# Side-chain substitutions in a nanobody against an RNA methyltransferase

The target is an RNA methyltransferase from Actinomycetota, or possibly one domain of it.

Target sequence: MAYDMQLASRVREIFADGPPVLERAMFGGLAFLVAGKIAVAASAQGGLLVRVGAARAEEIVRTTAARPMQMGERIVRGWVHVDAEHVSSRHQLAEWIDVGIDSATSG

Starting nanobody, numbered sequentially along the chain: QVQLVESGGGLVQPGGSLRLSCAASGFDFSRTKMNWVRQPPGKGLEWVSDILKHTGYKTYADSVEGRFTIIRDNDKKMVYLQMTSLKTEDTAVYYCARGREPIEPPGDVPGLVYEGQGTQVTVSS

In silico complex, binder last:
């Protein structure tokens, strides 16, 4: 399974002080699951896939550098893709992971 | 009703230590990013530190990195700022503040929500 190994390592570091997390090679990369749901994934295409929920996705895409997640031509509702340059700092990465966890644990 | 009550400030000599406390109520503390900001005499607000809600990831302004530690206790709804190696330039009123947006730039002082009176820290020989 191909994915950005350096990004995956950085995600692990952020989760070290966070909630219990499981890793699974799925979702076109390496997925990080919290409470049985994928919160974020290190994409095989680079960058971070983040669960944001369908209600918030349009606002997030409009107000941030995130874009709708695509699988082929299909938009994956409730998910955004954050390119690697927009999670280059530890702070940026931690903020996006927190959004993913919040979304995975709110319902 | 949202309340943030800062305490623990005081007069301390350079090189000294203080621990500030912030008691929070009236909002979902465990799902809220928390911040410390400060206002030096005659100056604007200056971001000091934040701590994320789920991962507990901590970020600091360059001027305090390595000297200050932010801590949160979700059970007690408390945020702390442990300050060591204090300098005269750390003299300020310190406020805790909550974030409102799902994604905020670090140090985005106008995006923070302030409800408390702050606590005065004075570092003087």
């Amino acid at each position: 399974m191909a994915y950005d190994m350096q990004l995956a390592s950085r995600v692990r570091e952020i989760f070290a002080d966070g909630p219990p997390v499981l890793e699974r090679a799925m979702f076109g990369g390496l997925a990080f699951l919290v409470a049985g749901k994928i919160a974020v994934a290190a994409s095989a295409q680079g960058g971070l896939l983040v669960r944001v929920g369908a209600a918030r996705a349009e606002e997030i895409v409009r107000t941030t550098a995130a874009r709708p997640m695509q699988m082929g031509e299909r938009i994956v509702r409730g998910w955004v893709h954050v390119d690697a340059e927009h999670v280059s700092s530890r702070h940026q990465l931690a903020e996006w992971i927190d959004v993913g966890i919040d979304s995975a644990t709110s319902g | 009703q949202v309340q943030l009550v800062e305490s623990g400030g005081g007069l301390v000599q350079p090189g000294g230590s203080l621990r500030l406390s912030c008691a929070a109520s009236g909002f979902d503390f465990s799902r809220t990013k928390m911040n410390w900001v400060r206002q030096p005499p005659g100056k604007g607000l200056e971001w000091v530190s934040d701590i994320l809600k789920h991962t507990g990831y901590k970020t600091y302004a360059d001027s305090v990195e390595g000297r200050f530690t932010i801590i949160r206790d979700n059970d007690k709804k408390m945020v702390y700022l442990q300050m060591t190696s204090l300098k005269t330039e750390d003299t300020a009123v310190y406020y805790c503040a909550r974030g409102r947006e799902p994604i905020e730039p670090p140090g985005d002082v106008p995006g923070l929500v302030y409800e408390g009176q702050g606590t005065q820290v004075t570092v003087s020989s």

All structures and binding outcomes here are computed predictions, untested by experiment.

## L52N/I103W

In the starting binder, the first incumbent, L52 rests against target A94, E95 and D98, and I103 against target E95, W96 and V99. L52N/I103W is predicted to destabilize the complex and is not kept. N52 hydrogen-bonds to the A94 backbone but leaves E95, while W103 trades E95 and W96 for target R56 and I60. Reduced packing around E95 may be responsible.

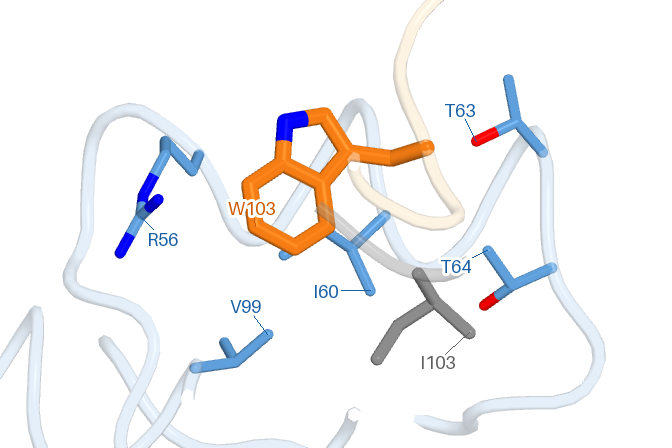
I103W near target R56, I60 and V99, with the old binder laid onto the new pose, the old side chain gray, the new orange and target residues blue. Each close-up shows one of several predicted models, with close polar atoms joined by dashes; the text goes by what most predictions agree on, which may be fewer bonds.

## K53A/Y57L

Binder K53 forms a salt bridge with target D98 and touches D102, while Y57 contacts target I14, R90 and A94. The takeaway for K53A/Y57L is that predicted binding holds about steady, and the incumbent stays. A53 retains the backbone hydrogen bond to D98, and L57 lies against target R90, H91 and A94. Neither original side chain appears essential.

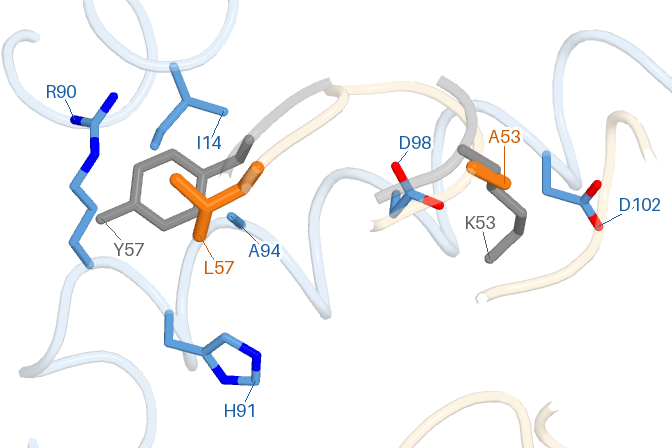
K53A and Y57L beside target I14, R90, A94 and D98.

## R31T/I103Y

Binder R31 pairs with target D102 and hydrogen-bonds to T105, while I103 covers target E95, W96 and V99. Once R31T/I103Y is made, the modelled interaction is severely undermined, and the design is dropped. It cannot be placed reliably on the target, so no contacts explain the result, though threonine could not preserve the salt bridge.

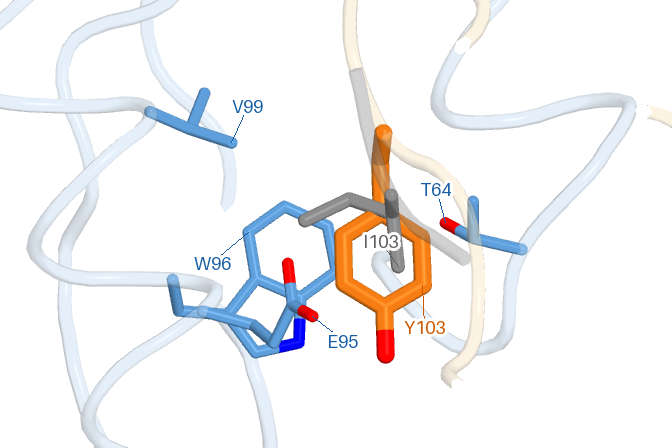
I103Y with target T64, E95, W96 and V99.

## L52I/K53R/Y57L

Binder L52 touches target A94, E95 and D98, K53 pairs with D98, and Y57 hydrogen-bonds to target R90. As a result of L52I/K53R/Y57L, predicted affinity decreases, and the incumbent stands. R53 bridges target D98 and D102, but I52 loses E95, L57 loses target I14, and binder T55 no longer hydrogen-bonds to D98. The added charge pairing apparently fails to offset these losses.

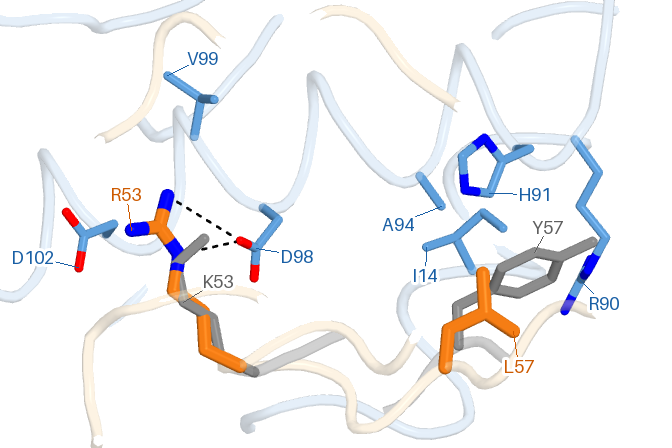
K53R and Y57L near target R90, A94, D98 and D102.

## E101R/I103Y

Binder E101 has no persistent target contact, whereas I103 sits on target E95, W96 and V99. For the E101R/I103Y variant, predicted affinity improves, and it becomes the incumbent. Y103 keeps the isoleucine's partners and adds target T64, R101 grazes target E59, and binder P102 gains E59 and I60. Broader loop packing and removal of a negative charge near E59 may both help. Tyrosine is evidently tolerated, which casts suspicion on R31T in the earlier design.

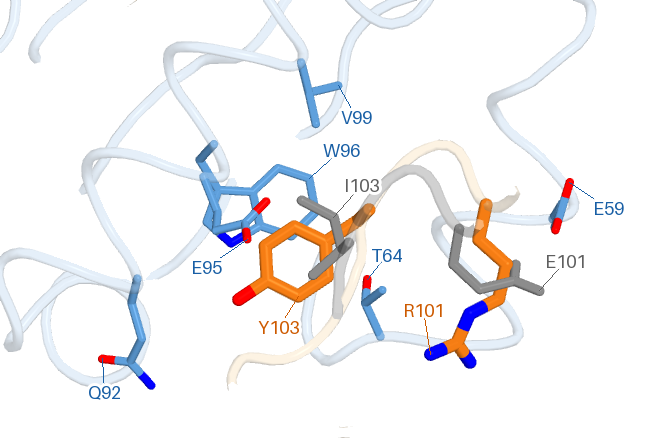
E101R and I103Y among target E59, T64, E95, W96 and V99.

## L52K/K53N

Binder L52 lies across target A94, E95 and D98, beside the salt bridge from binder K53 to D98. L52K/K53N greatly destabilizes the modelled complex and is discarded. K52 pairs with E95 and N53 hydrogen-bonds to D98, yet binder D50 and T59 lose their hydrogen bonds to target H91. Burying a charge in the leucine's place may cost more than the new bridge returns.

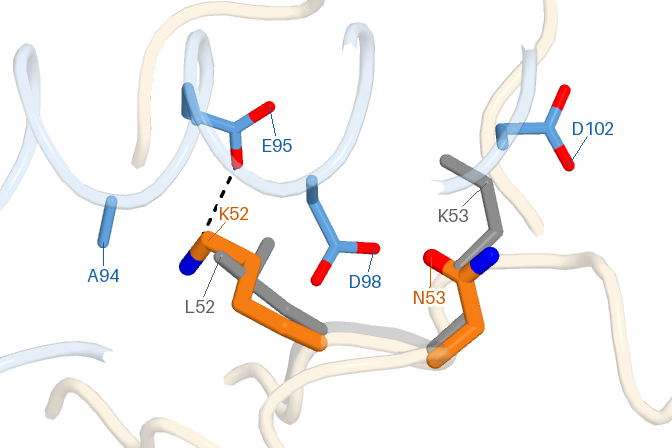
L52K and K53N facing target A94, E95, D98 and D102.

## D50T/T55K

Binder D50 hydrogen-bonds to target H91 near the similarly charged E95, while T55 touches target I14 and makes a backbone hydrogen bond to D98. With D50T/T55K, predicted binding deteriorates sharply, leaving the incumbent in place. No dependable binding geometry emerges. Lysine may be too long for the threonine's site, but neither substitution is isolated.

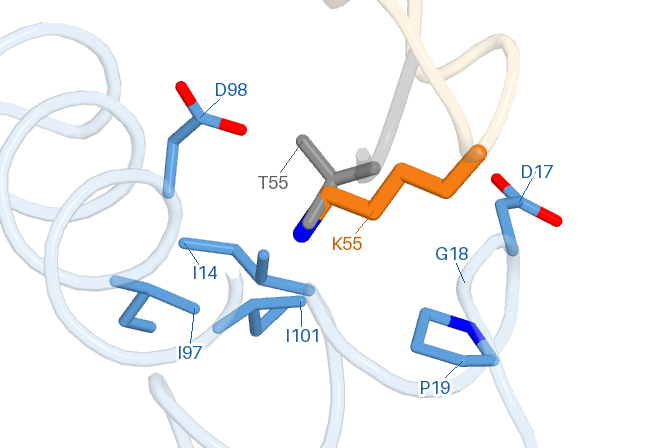
T55K near target I14, D17, G18 and D98.

## K33G/Y103G/P106E

Binder K33 forms a salt bridge with target E95, Y103 spans target T64, E95, W96 and V99, and P106 meets target H91. Once K33G/Y103G/P106E is made, the predicted interaction is greatly weakened, and the design is rejected. Its placement is uncertain. The glycines remove charge pairing and packing surface, and the glutamate may be repelled by this acidic face.

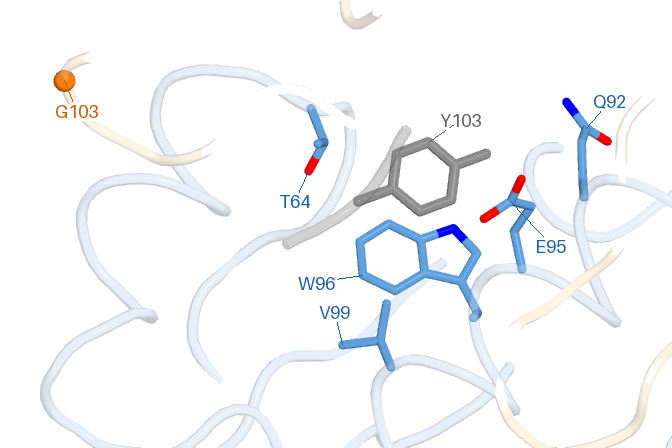
Y103G near target T64, E95, W96 and V99, with the variant laid onto the earlier design's pose.

## D50F/P102N

Binder D50 hydrogen-bonds to target H91, and P102 nestles against target R56, E59 and I60. As a result of D50F/P102N, computed affinity falls steeply, and neither substitution is retained. F50 touches H91 without the hydrogen bond, N102 only skims the target, and binder K53 and T55 lose their backbone bonds to target D98. Added bulk and a more flexible loop could each disturb the fit.

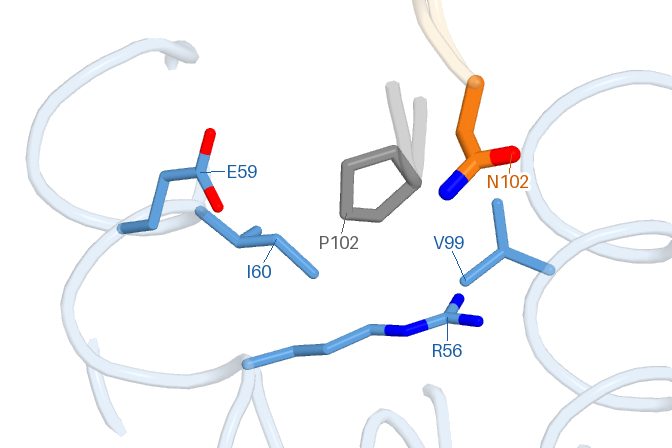
P102N beside target R56, E59, I60 and V99.

## L52P/P102A/Y103D

Binder L52 contacts the target helix around A94, P102 the helix around I60, and Y103 the patch around W96. For the L52P/P102A/Y103D variant, predicted affinity declines drastically, so the incumbent remains. No credible complex is obtained. Plausibly, too much nonpolar surface is lost, and aspartate is poorly suited to the neighbourhood of target E95.

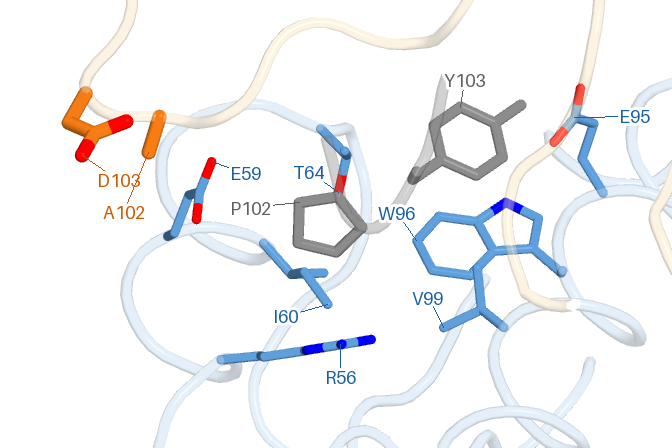
P102A and Y103D near target I60, E95 and W96, with the variant laid onto the earlier design's pose.

## K33Y/H54Y/Y103L

Binder K33 pairs with target E95, H54 engages target D98, I101 and D102, and Y103 covers the target's W96 patch. K33Y/H54Y/Y103L strongly destabilizes the predicted complex and is set aside. Y54 and L103 preserve their predecessors' contacts, whereas Y33 merely brushes D98. The lost lysine bridge is the likeliest cause, even though binder R100 now pairs with E95.

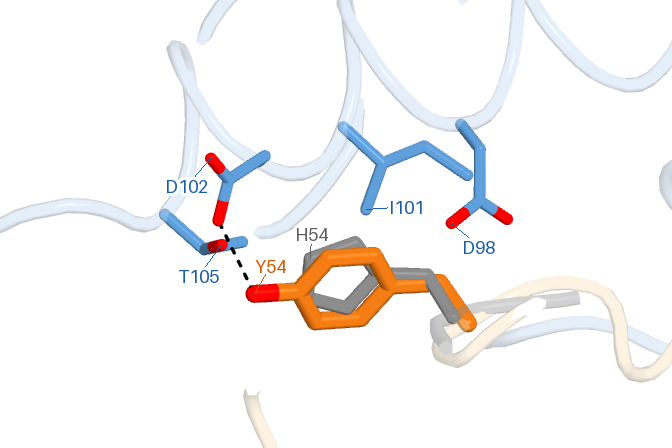
H54Y against target D98, I101, D102 and T105.

## L52R/E104D

Binder L52 rests on target A94, E95 and D98, while binder E104 scarcely reaches E95. The takeaway for L52R/E104D is that modelled binding deteriorates markedly, and the incumbent is unchanged. R52 bridges to E95 and bonds to the target H91 backbone. D104 makes a backbone hydrogen bond to E95 but brings its own negative charge close. Charge burial or repulsion may outweigh the new bonds.

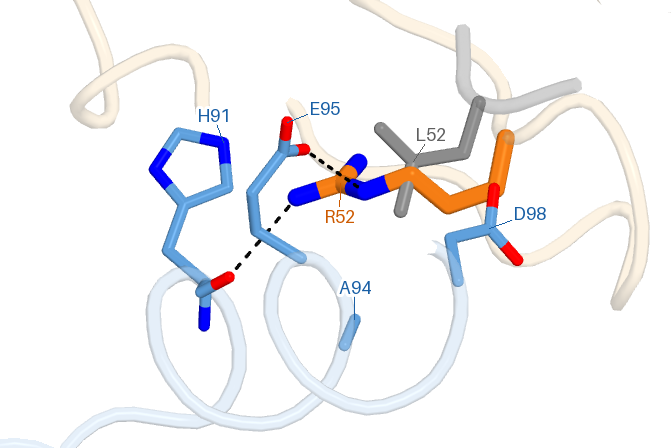
L52R with target H91, A94, E95 and D98.

## H54F/Y103G

Binder H54 hydrogen-bonds to target D102, and Y103 lies over target T64, E95, W96 and V99. Once H54F/Y103G is made, the computed interaction is badly undermined, and the pair is dropped. F54 keeps its packing but cannot make the D102 bond, and G103 makes no lasting contact. Both losses probably matter, in unknown proportion.

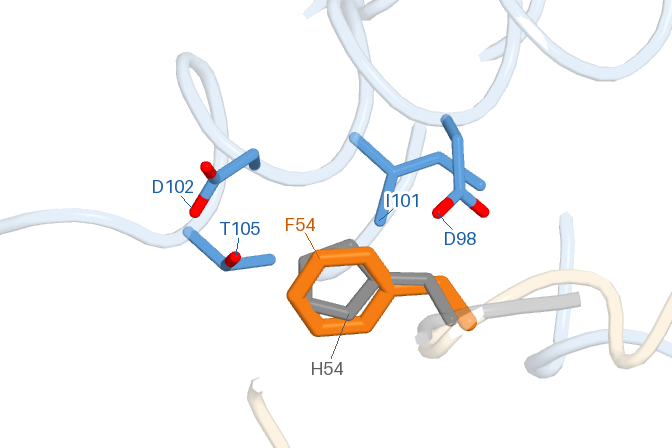
H54F beside target D98, I101, D102 and T105.

## Y57V/P106T

Binder Y57 touches target I14, R90 and A94, and P106 touches target H91. As a result of Y57V/P106T, predicted affinity increases, and both substitutions are carried forward. V57 retains I14 and A94, while binder T106 and Y103 each hydrogen-bond to target E95. A compact hydrophobic residue seems sufficient at 57, and the new bonds may outweigh the contacts lost at H91.

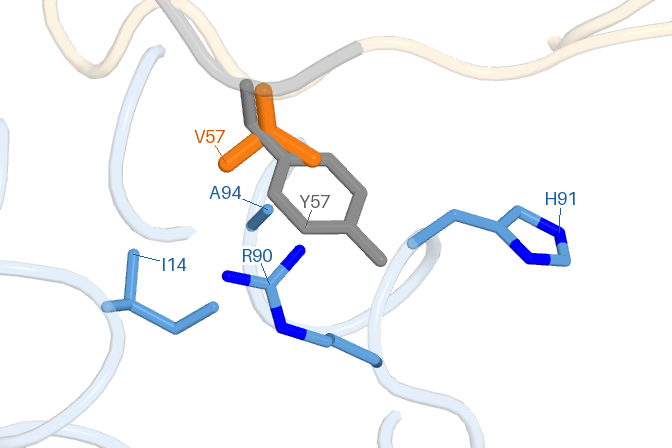
Y57V near target I14, R90, H91 and A94.

## K53N/Y103W

Binder K53 bridges to target D98, while Y103 covers the target's W96 patch and hydrogen-bonds to E95. For the K53N/Y103W variant, expected affinity declines, and the incumbent holds. N53 keeps only the backbone bond. W103 shifts toward target R56, E59 and I60, again abandoning E95 and W96, which suggests that tryptophan is too bulky for the original site.

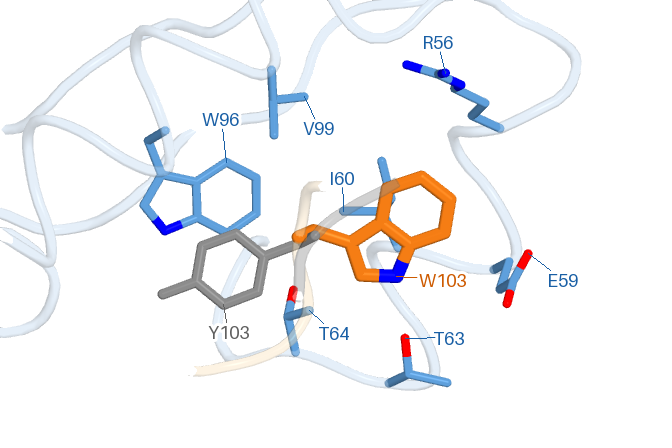
Y103W among target R56, E59, I60, T64 and W96.

## K53P/Y103V/P110G

Binder K53 contacts target D98 and D102, Y103 contacts target T64, E95, W96 and V99, and P110 has no regular target partner. K53P/Y103V/P110G stabilizes the predicted complex and becomes the incumbent. P53 leans on D98, V103 fits against target I60, T64 and W96, and G110 remains unengaged. The contacts alone do not explain the gain, since polar bonds disappear at binder positions 31, 53 and 103. More favorable loop conformations are one possibility.

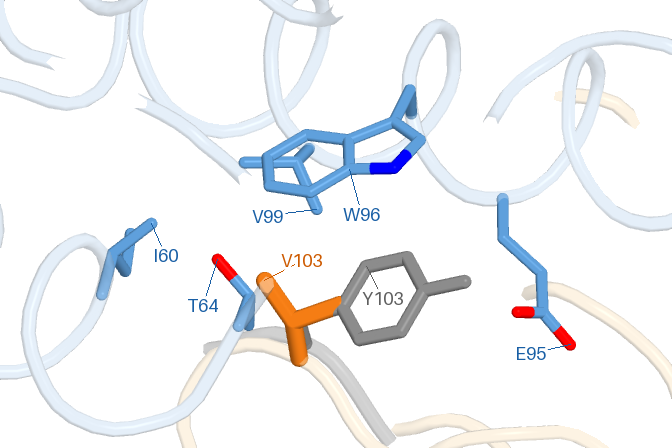
Y103V with target I60, T64, E95, W96 and V99.

## R31K/T59S

Binder R31 pairs with target D102, and T59 rests against target H91. With R31K/T59S, predicted binding deteriorates, and the design is not adopted. K31 preserves the salt bridge, and S59 keeps H91 and adds a hydrogen bond to it, so the contacts offer no clear reason.

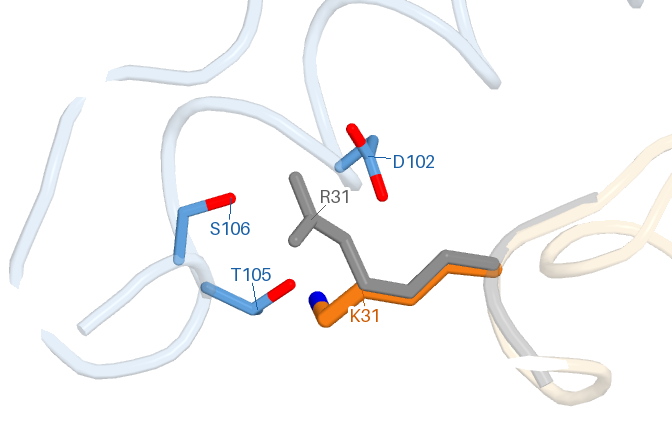
R31K near target D102, T105 and S106.

## The final design and the target's preferences

The best design of the series combines K53P/Y57V/E101R/I103V/P106T/P110G and is predicted to bind far better than the start.

Final sequence: QVQLVESGGGLVQPGGSLRLSCAASGFDFSRTKMNWVRQPPGKGLEWVSDILPHTGVKTYADSVEGRFTIIRDNDKKMVYLQMTSLKTEDTAVYYCARGRRPVEPTGDVGGLVYEGQGTQVTVSS

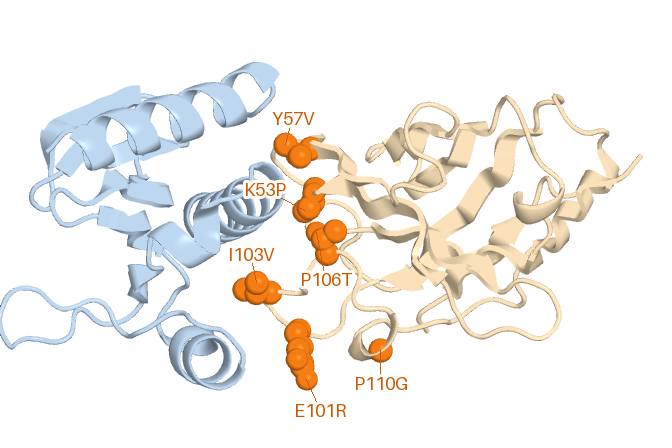
The whole final complex, with the target pale blue, the binder pale orange and side chains that differ from the start as orange spheres.

The predictions favor a binder that meets the acidic target helix bearing E95, D98 and D102 with selectively placed positive charges and close nonpolar packing. Binder K33 and R31 supply salt bridges to E95 and D102, respectively. Binder H54 and T55 hydrogen-bond to D98, with H54 also bonding to D102, and T59 rests on target H91. Leucine is favored at binder position 52, while 53 needs no charge and valine suffices at 57. In the binder's long loop, proline at 102 and a hydrophobic residue at 103, valine in the best design, cover target R56, I60, T64 and W96.

The predictions disfavor designs that replace binder L52, even with a cation that gains a salt bridge, that give up R31, K33, D50 or P102, or that put glycine, aspartate or tryptophan at 103. Because every design changes several residues together, these single-position preferences remain inferences.